# Minibinder against a Gloeocapsa nucleotidyltransferase: a review of the changes

The target is a putative nucleotidyltransferase from the cyanobacterium Gloeocapsa sp. PCC 73106, and the chain shown may be a single domain of it. Enzymes of this family transfer nucleotide units onto other molecules.

Target sequence: MLSLLDVSAQEITLFCKQWKIRELSLFGSILRDDFTPKSDIDFLVSFQPDAQWSLLDLIKMEYQLQEILKRKIDLVVKETIENSDNWIRKQSILKNTKIIYGEGSSNSIGYC

The binder is a 79-residue minibinder whose contacts come from two helices.

Starting binder sequence: SSEEEELRKLYSELAAAIEELQRELEEVVAEARRNGSAEAREKVRRKKKEFRRLAEMARRKFRKFLRRFLRNGLLRAAR

This is the structural model for those sequences.
């Protein structure tokens, strides 16, 4: 499953550049023992400040990633989670992430 | 300000997304009627397939949110 992301790394990089993605992270069951072949791949995404994507654009992004990875995709905008008052969901998502594409690498060496 | 308002907003945004998808498909169909080429007809076929898949993905996104909303409501009521 993580090796699938390695095989598709070039396509994912082009996808991220196309959509002005600043950071793309994994979260959810793919990082835990309960991930199955039927599980969605959950991504946490943040965009460049000048990106103004609609919900339709997000759905198009999910479709493109689904075609790349051949798995069901769920994209969640990071700022939506950070601003959520659902504390349980906020903590469960933000405490367990793995960055797979990051504009942070273009700014400075991050804390990873 | 409430989860109910968030659900209504999501429903409205998804409905608008589906309407926009319909307009995109209609535009491709209209172009194909003017052009008439085999290439234009193939573009219609690809766009119809894309429309069906994106519409299903939009509905799925709504259902996942709705299930989470109902679960959270039950948890609050249990308190």
């Amino acid at each position: 499953m993580l090796s699938l992301l390695d095989v598709s790394a070039q396509e994912i990089t082009l996808f991220c550049k196309q959509w002005k993605i600043r950071e793309l992270s994994l979260f959810g069951s793919i990082l835990r023992d309960d991930f199955t072949p039927k599980s969605d791949i959950d991504f946490l995404v943040s965009f460049q400040p000048d990106a103004q994507w609609s919900l339709l654009d997000l759905i198009k992004m999910e479709y493109q990633l689904q075609e790349i990875l051949k798995r069901k995709i769920d994209l969640v905008v990071k700022e939506t989670i950070e601003n959520s008052d659902n504390w349980i969901r906020k903590q469960s998502i933000l405490k367990n992430t793995k960055i797979i594409y990051g504009e942070g690498s273009s700014n400075s060496i991050g804390y990873c | 300000s409430s989860e109910e308002e968030e659900l209504r907003k999501l429903y409205s945004e998804l409905a608008a997304a589906i309407e926009e998808l319909q307009r995109e498909l209609e535009e491709v169909v209209a172009e194909a009627r003017r052009n008439g080429s085999a290439e234009a007809r193939e573009k219609v076929r690809r766009k119809k397939k894309e429309f069906r898949r994106l519409a299903e993905m939009a509905r799925r996104k709504f259902r996942k949110f709705l299930r989470r909303f109902l679960r959270n409501g039950l948890l609050r009521a249990a308190r």

The site combines three surfaces. The first is a nonpolar stretch of target helix: Leu55, Leu56, Ile59 and Tyr63, with Lys60 and Glu62 among them. The second is a group of acids, Asp40, Asp42 and Asp74, beside strand residue Leu75. The third is a loop and helix edge with Asp85, Asn86 and Arg89. In the starting design, binder helix 1 lies along Leu55 and Leu56 and reaches Lys60 through Glu24. Helix 2 covers Ile59 and Tyr63 with Leu54 and Met57, then sends Arg60, Lys61 and Lys64 toward the acids.

Structures and binding changes alike are computed here; none has been measured at the bench. Each mutant below is built on the current lead and compared with it, beginning with the starting design.

## Glu13Ala + Arg53Val

Glu13, on binder helix 1, lies against target Leu55. Arg53, early in the contacting part of helix 2, rests on target Tyr63 and forms a salt bridge with target Glu67.

Versus the starting design, the Glu13Ala + Arg53Val mutant is probably the stronger binder, and it becomes the current lead. Ala13 still touches Leu55 and Val53 still covers Tyr63, while the salt bridge to Glu67 is gone. A plausible reason is that uncharged side chains suit these nonpolar neighbors better than charged ones, though the pair does not show which change matters more.

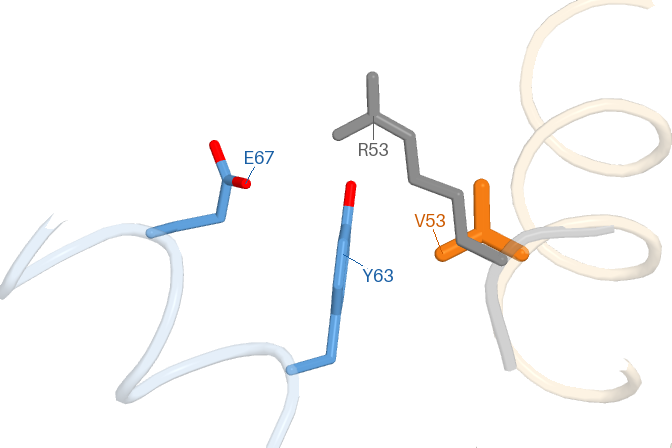
Close-up of Arg53Val, with the old side chain in gray, the new one in orange, and target residues Tyr63 and Glu67 in blue. The close-ups each come from a single predicted structure, whose polar contacts are dashed; only those that persist from model to model count as bonds in the text.

## Lys61Gln + Arg68Glu

Lys61 sits centrally on helix 2. It lies along target Leu55 and Ile59, forms salt bridges with target Glu62 and Asp74, and hydrogen-bonds to the backbone of target Leu75. Arg68, further along the same helix, lies against target Arg89 despite the matching charge.

Model output for Lys61Gln + Arg68Glu: severely impaired binding to the target. The current lead is kept. Gln61 holds only Ile59, while Glu68 gains a salt bridge with Arg89 and a hydrogen bond to target Asn86. Losing the positive charge between two acids is the likelier cause, since the new contacts at 68 look favorable.

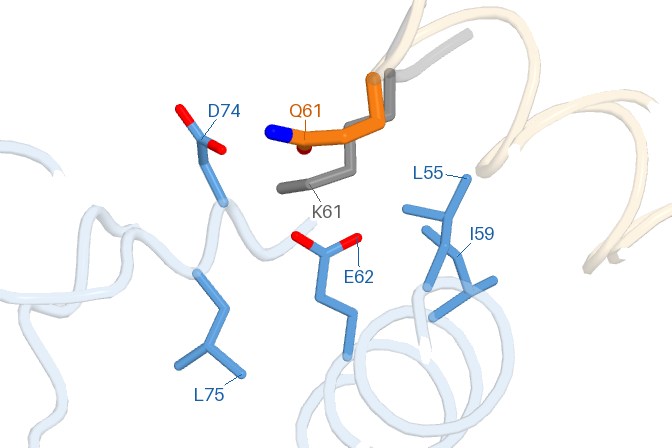
Close-up of Lys61Gln, with target residues Leu55, Ile59, Glu62, Asp74 and Leu75.

## Leu54Val + Met57Glu

These neighbors on helix 2 share the nonpolar surface. Leu54 touches target Ile59, Lys60 and Tyr63; Met57 touches target Glu62 and Tyr63.

Our calculations indicate that Leu54Val + Met57Glu strongly disfavors complex formation with the target, so the lead does not change. The model cannot place the altered interface reliably, which leaves no new contacts to read. One possible reason is that Glu57 brings a negative charge close to Glu62, but the smaller Val54 may contribute just as much.

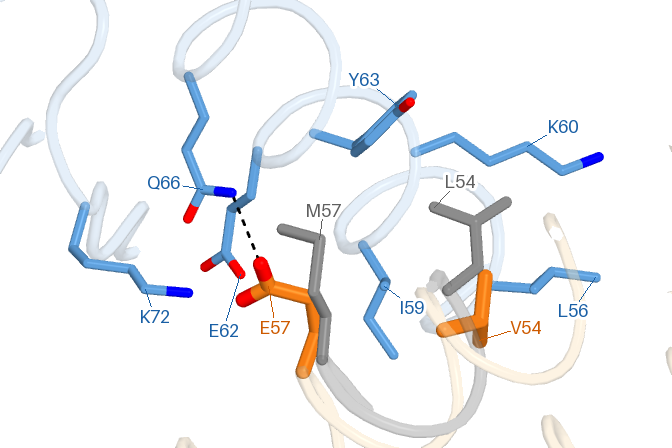
Close-up of Leu54Val and Met57Glu, with target residues Leu56, Ile59, Lys60, Glu62, Tyr63, Gln66 and Lys72.

## Glu24Asp + Lys64Arg

Glu24, toward the end of the helix 1 contact surface, forms a salt bridge with target Lys60. Lys64, on helix 2, forms salt bridges with target Asp40 and Asp74. Both changes preserve charge.

With Glu24Asp + Lys64Arg, the binder likely ranks below the current lead, which carries on unchanged. Asp24 has no lasting contact with the target. Arg64 keeps both of its acids, adds Asp42, and lies against Asp74. The shorter Asp24 probably fails to reach Lys60, and the extra contacts at 64 do not make up the difference.

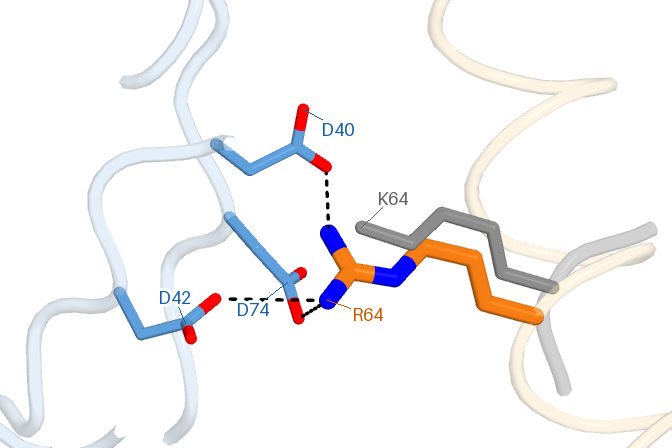
Close-up of Lys64Arg, with target residues Asp40, Asp42 and Asp74.

## Glu50Gln + Arg60Phe

Glu50, near the start of the helix 2 contact surface, has only a marginal contact with target Lys60. Arg60 forms a salt bridge with target Asp40, but it also lies against target Lys72, which carries the same charge.

Binding to the target, given Glu50Gln + Arg60Phe, is predicted to drop sharply. The mutant is set aside. Its interface is not resolved with any confidence, so neither new side chain can be assigned a contact. A bulky aromatic ring may simply be a poor match for surroundings this charged.

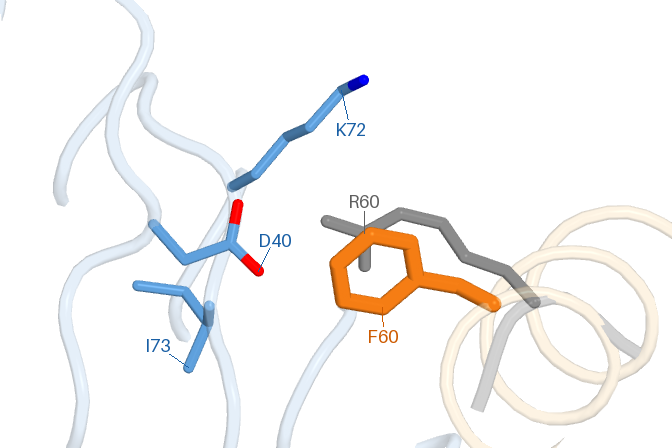
Close-up of Arg60Phe, with the mutant laid onto the earlier design's pose and target residues Asp40, Lys72 and Ile73.

## Arg60Ala + Asn72Asp

Position 60 is changed again, this time to a small residue. Arg60 still has its salt bridge with target Asp40 and its like-charged neighbor Lys72. Asn72, near the far end of helix 2, only grazes target Asn86.

My guess is that Arg60Ala + Asn72Asp strengthens binding, and this mutant becomes the current lead. Ala60 makes no lasting contact, so the bridge to Asp40 is lost, while Asp72 forms a hydrogen bond with Asn86. Relief from the repulsion at Lys72 may offset the lost bridge, but the two changes are not separated.

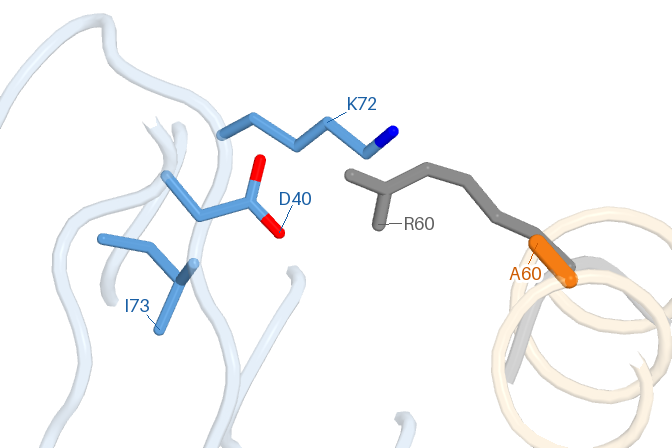
Close-up of Arg60Ala, with target residues Asp40, Lys72 and Ile73.

## Ala40Thr + Leu54Gln

Ala40, at the start of helix 2, has no lasting contact with the target. Leu54 covers target Ile59, Lys60 and Tyr63.

Versus the current lead, the Ala40Thr + Leu54Gln mutant is probably a much weaker binder, and it goes no further. Thr40 also stays clear of the target. Gln54 keeps Ile59 and Tyr63 but loses Lys60. Nearby, binder Leu14 now reaches Leu55, Glu50 reaches Tyr63 and Met57 reaches Gln66, while Ala13 loses Leu55 and Lys61 loses Ile59. A polar side chain in Leu54's place probably suits this nonpolar surface poorly.

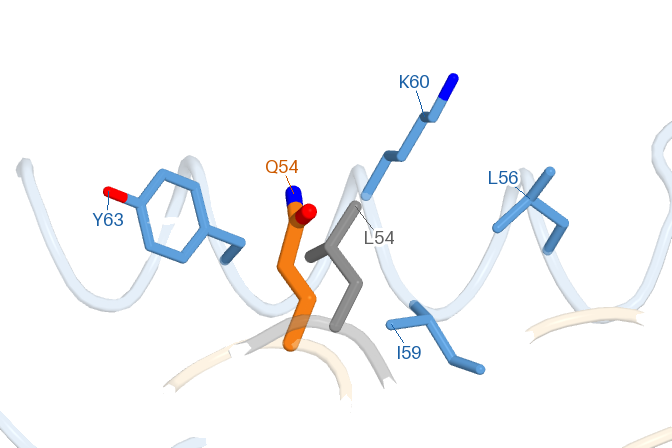
Close-up of Leu54Gln, with target residues Leu56, Ile59, Lys60 and Tyr63.

## Met57His + Lys64Asn

Met57 rests on target Glu62 and Tyr63. Lys64 forms salt bridges with target Asp40 and Asp74.

Model output for Met57His + Lys64Asn: heavily impaired binding to the target. The lead stays in place. Neither His57 nor Asn64 can be located dependably in the prediction. Asn64 has no charge to offer the two acids, which is a likely part of the loss, though His57 could matter as well.

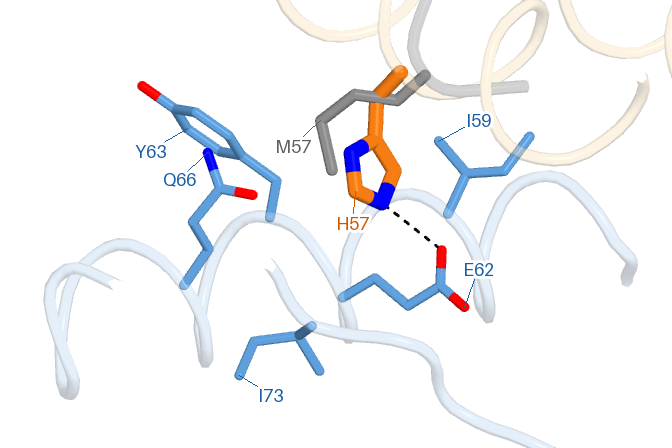
Close-up of Met57His, with target residues Ile59, Glu62, Tyr63, Gln66 and Ile73.

## Leu14Val + Leu54Phe

Leu14, on helix 1, has a slight contact with target Leu55. Leu54 again brings its contacts with target Ile59, Lys60 and Tyr63. Both replacements are nonpolar.

Our calculations indicate that Leu14Val + Leu54Phe strongly disfavors complex formation with the target, and the lead is retained. The predicted arrangement is too uncertain to give contacts for either new residue. Phe54 is larger than leucine and may not fit the same space, but Val14 cannot be excluded as a cause.

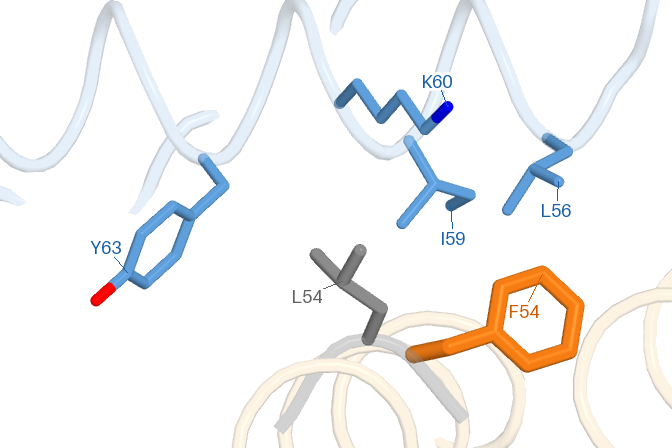
Close-up of Leu54Phe, with target residues Leu56, Ile59, Lys60 and Tyr63.

## Glu20Arg + Leu54Met

Glu20, on helix 1, lies against target Leu56. Leu54 is exchanged for another flexible, nonpolar side chain.

With Glu20Arg + Leu54Met, the binder likely ranks far below the current lead, which remains the basis for further work. Yet Arg20 still touches Leu56, and Met54 keeps Ile59, Lys60 and Tyr63. Binder Leu14 gains Leu55 and Glu50 gains Tyr63, while Ala13 loses Leu55 and Ala58 loses Ile59. These modest shifts do not explain so large a predicted drop.

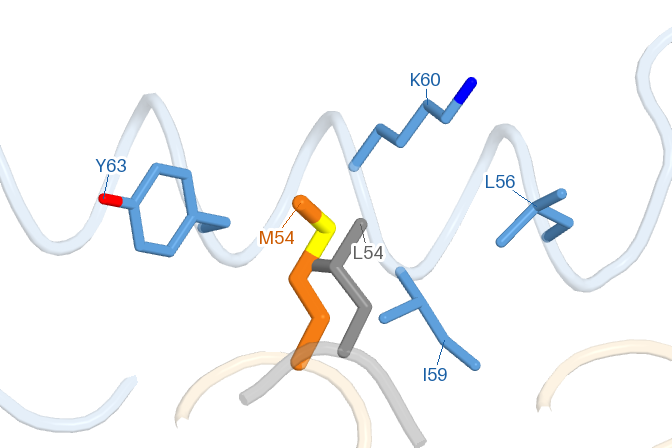
Close-up of Leu54Met, with target residues Leu56, Ile59, Lys60 and Tyr63.

## Leu21His + Arg68Ala

Leu21, on helix 1, covers target Leu56. Arg68, on helix 2, lies along target Arg89.

Binding to the target, given Leu21His + Arg68Ala, is predicted to fall steeply. The mutant is not carried forward. Both new side chains lack a dependable position at the interface. His21 is more polar than leucine, which probably makes it a poorer partner for Leu56, though the pairing leaves the share of Ala68 open.

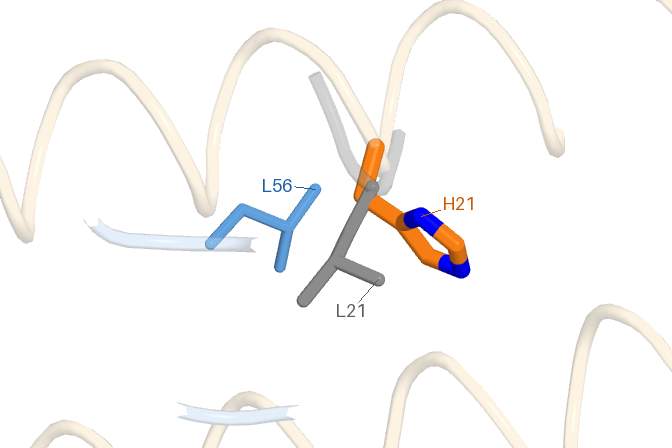
Close-up of Leu21His, with target residue Leu56.

## Glu20Ile + Leu54Asp

Glu20 still lies against target Leu56, and Leu54 against target Ile59, Lys60 and Tyr63. One change adds a nonpolar side chain; the other introduces a charge.

My guess is that Glu20Ile + Leu54Asp weakens binding greatly, so the lead holds. The model offers no settled interface for this mutant. An acid placed against Ile59 and Tyr63 is the likelier problem, even with Lys60 close by, but Ile20 is not tested separately.

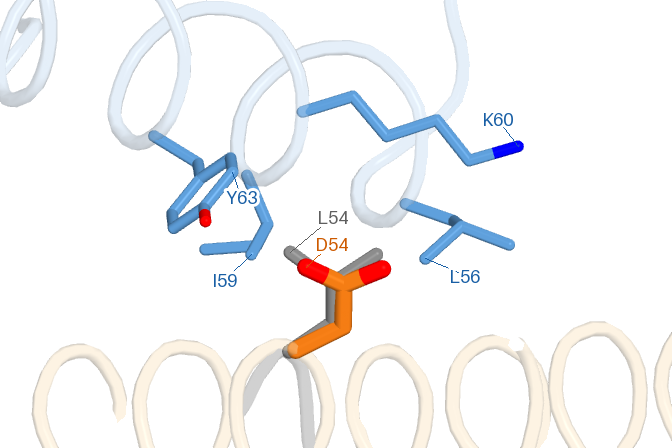
Close-up of Leu54Asp, with the mutant laid onto the earlier design's pose and target residues Leu56, Ile59, Lys60 and Tyr63.

## Glu24Gln + Asp72Gly

Glu24 forms its salt bridge with target Lys60, and Asp72 its hydrogen bond with target Asn86.

Versus the current lead, the Glu24Gln + Asp72Gly mutant is probably the weaker binder, and the lead passes on unaltered. Gln24 manages only a faint contact with Leu56, and Gly72 has none that lasts. The likely reason is the loss of both polar links, since neutral Gln24 cannot form a salt bridge and Gly72 has no side chain to offer.

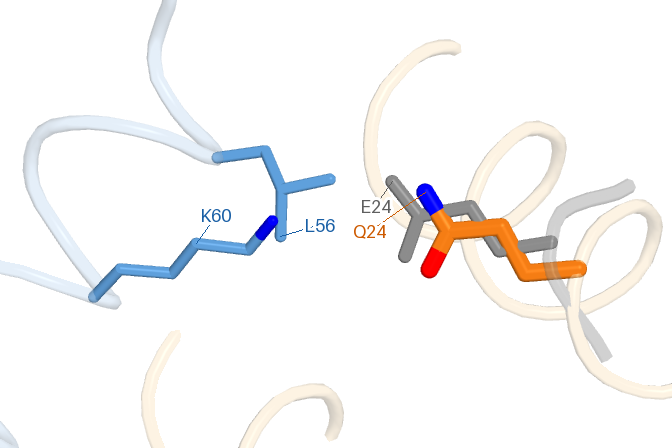
Close-up of Glu24Gln, with target residues Leu56 and Lys60.

## Glu56Lys + Arg68Glu

Glu56, on helix 2, makes no lasting contact with the target. Arg68 lies against target Arg89, and here it takes the opposite charge.

Model output for Glu56Lys + Arg68Glu: essentially unaltered binding to the target. With no gain to justify a switch, the existing lead is kept. Lys56 remains without a contact, while Glu68 forms a salt bridge with Arg89. Binder Glu6 gains hydrogen bonds to Ser84 and to the backbone of Asp85, and also lies against Ser84. Ala58 and Lys61 both lose Ile59. The polar gains may roughly cancel the nonpolar losses.

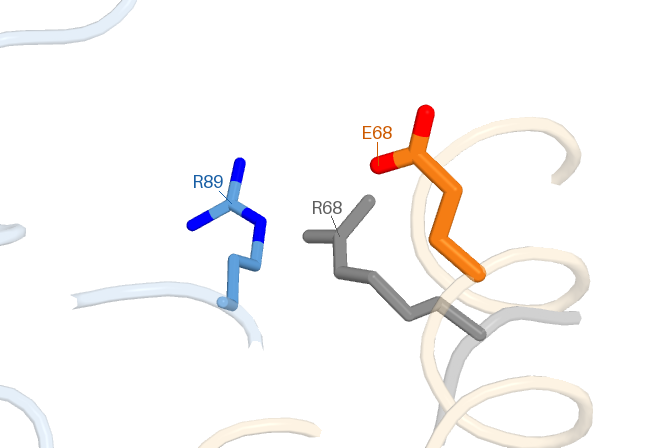
Close-up of Arg68Glu, with target residue Arg89.

## Ala17Met + Lys64Arg

Ala17, on helix 1, touches target Leu56. Lys64 has its salt bridges with target Asp40 and Asp74, and again becomes arginine.

Our calculations indicate that Ala17Met + Lys64Arg strongly disfavors complex formation with the target, leaving the lead as it was. Met17 reaches both Leu55 and Leu56. Arg64 bridges Glu62 and Asp74 and lies against Asp74, but loses Asp40, and Ala13 loses Leu55. The larger Met17 may crowd a place that suits a small residue.

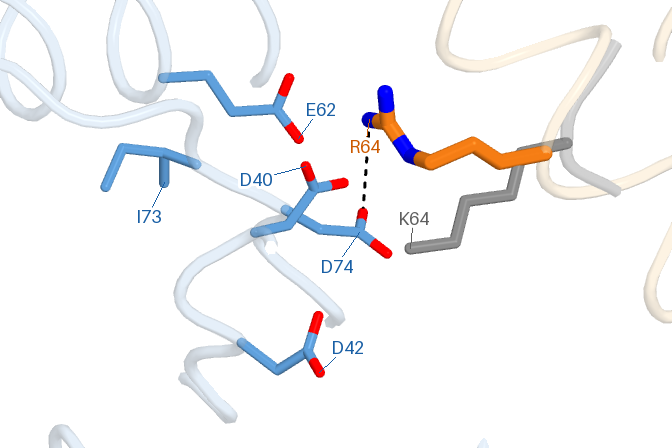
Close-up of Lys64Arg in this mutant, with target residues Asp40, Asp42, Glu62, Ile73 and Asp74.

## Leu21Arg + Lys61Ala

Leu21 covers target Leu56. Lys61 touches target Leu55, Ile59 and Glu62, forms salt bridges with Glu62 and Asp74, and hydrogen-bonds to the backbone of Leu75.

With Leu21Arg + Lys61Ala, the binder likely ranks far below the current lead, which is not replaced. No trustworthy contacts emerge for either new residue. Ala61 cannot provide the charge that pairs with Glu62 and Asp74, a probable contributor alongside whatever Arg21 does beside Leu56.

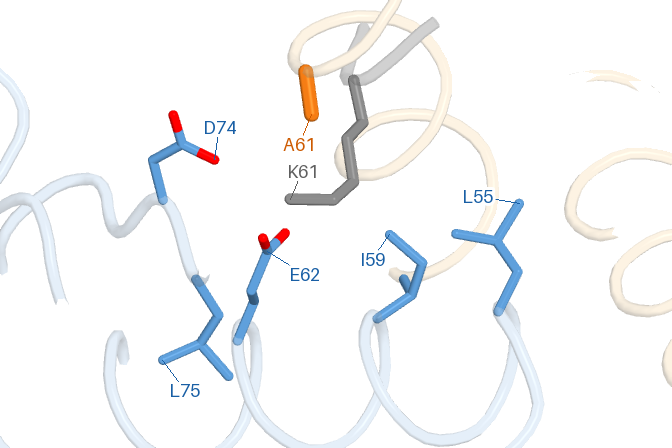
Close-up of Lys61Ala, with the mutant laid onto the earlier design's pose and target residues Leu55, Ile59, Glu62, Asp74 and Leu75.

## Glu3Gly + Glu50Lys

Glu3, near the start of helix 1, hydrogen-bonds to target Asn86. Glu50, on helix 2, has no lasting contact in the current lead.

Binding to the target, given Glu3Gly + Glu50Lys, is predicted to decline markedly, and the lead is left standing. Gly3 touches nothing consistently, while Lys50 now lies against Tyr63. Losing the Glu3 side chain, and its hydrogen bond with it, may account for part of the drop; the contacts do not explain its full size.

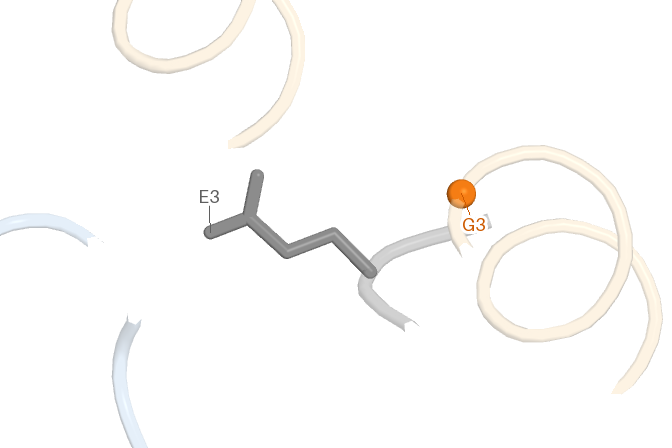
Close-up of Glu3Gly, with the old binder laid onto the new pose and no target residue close enough to be drawn.

## The overall best design

The overall best is the mutant that combines Glu13Ala, Arg53Val, Arg60Ala and Asn72Asp. It is predicted to bind far better than the starting design, and its modelled interface is confident.

Final binder sequence: SSEEEELRKLYSALAAAIEELQRELEEVVAEARRNGSAEAREKVRRKKKEFRVLAEMARAKFRKFLRRFLRDGLLRAAR

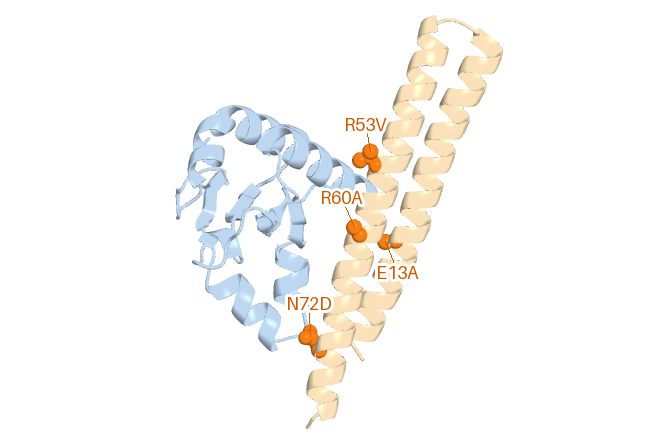
The whole final complex, with the target in pale blue, the binder in pale orange, and side chains that differ from the start as orange spheres.

## What this target wants from a binder

The predictions favor a nonpolar core flanked by well-placed charges. Leu54 is the clearest position to protect. Valine, glutamine, phenylalanine, methionine and aspartate all appear there in much weaker mutants, though always beside a second change. Met57 and Leu21 deserve similar care: the polar or charged replacements tried at each accompany large predicted losses. Small Ala13, Ala17 and Val53 also suit the nonpolar target surface, and enlarging Ala17 looks risky.

Toward the acids, the predictions favor lysine at 61 and 64. Lys61 serves Glu62, Asp74 and the Leu75 backbone together, and neither glutamine nor alanine appears to replace it. At 64, arginine keeps salt bridges, yet both mutants containing it rank lower, so positive charge alone may not be enough. More positive charge is not always better either: the lead does well with Ala60 near Lys72, whereas Phe60 appears in a much weaker mutant.

At the edges, Glu24 seems well matched to Lys60 in both charge and length, while Glu3 and Asp72 offer hydrogen bonds to Asn86. Position 68 looks more forgiving, since glutamate there comes out level when paired with Glu56Lys. The changes to avoid first are polar or bulky replacements at 54, loss of charge at 61, and a shortened or neutral side chain at 24. Because the changes were tested in pairs, single changes at these positions would be the most informative next comparison.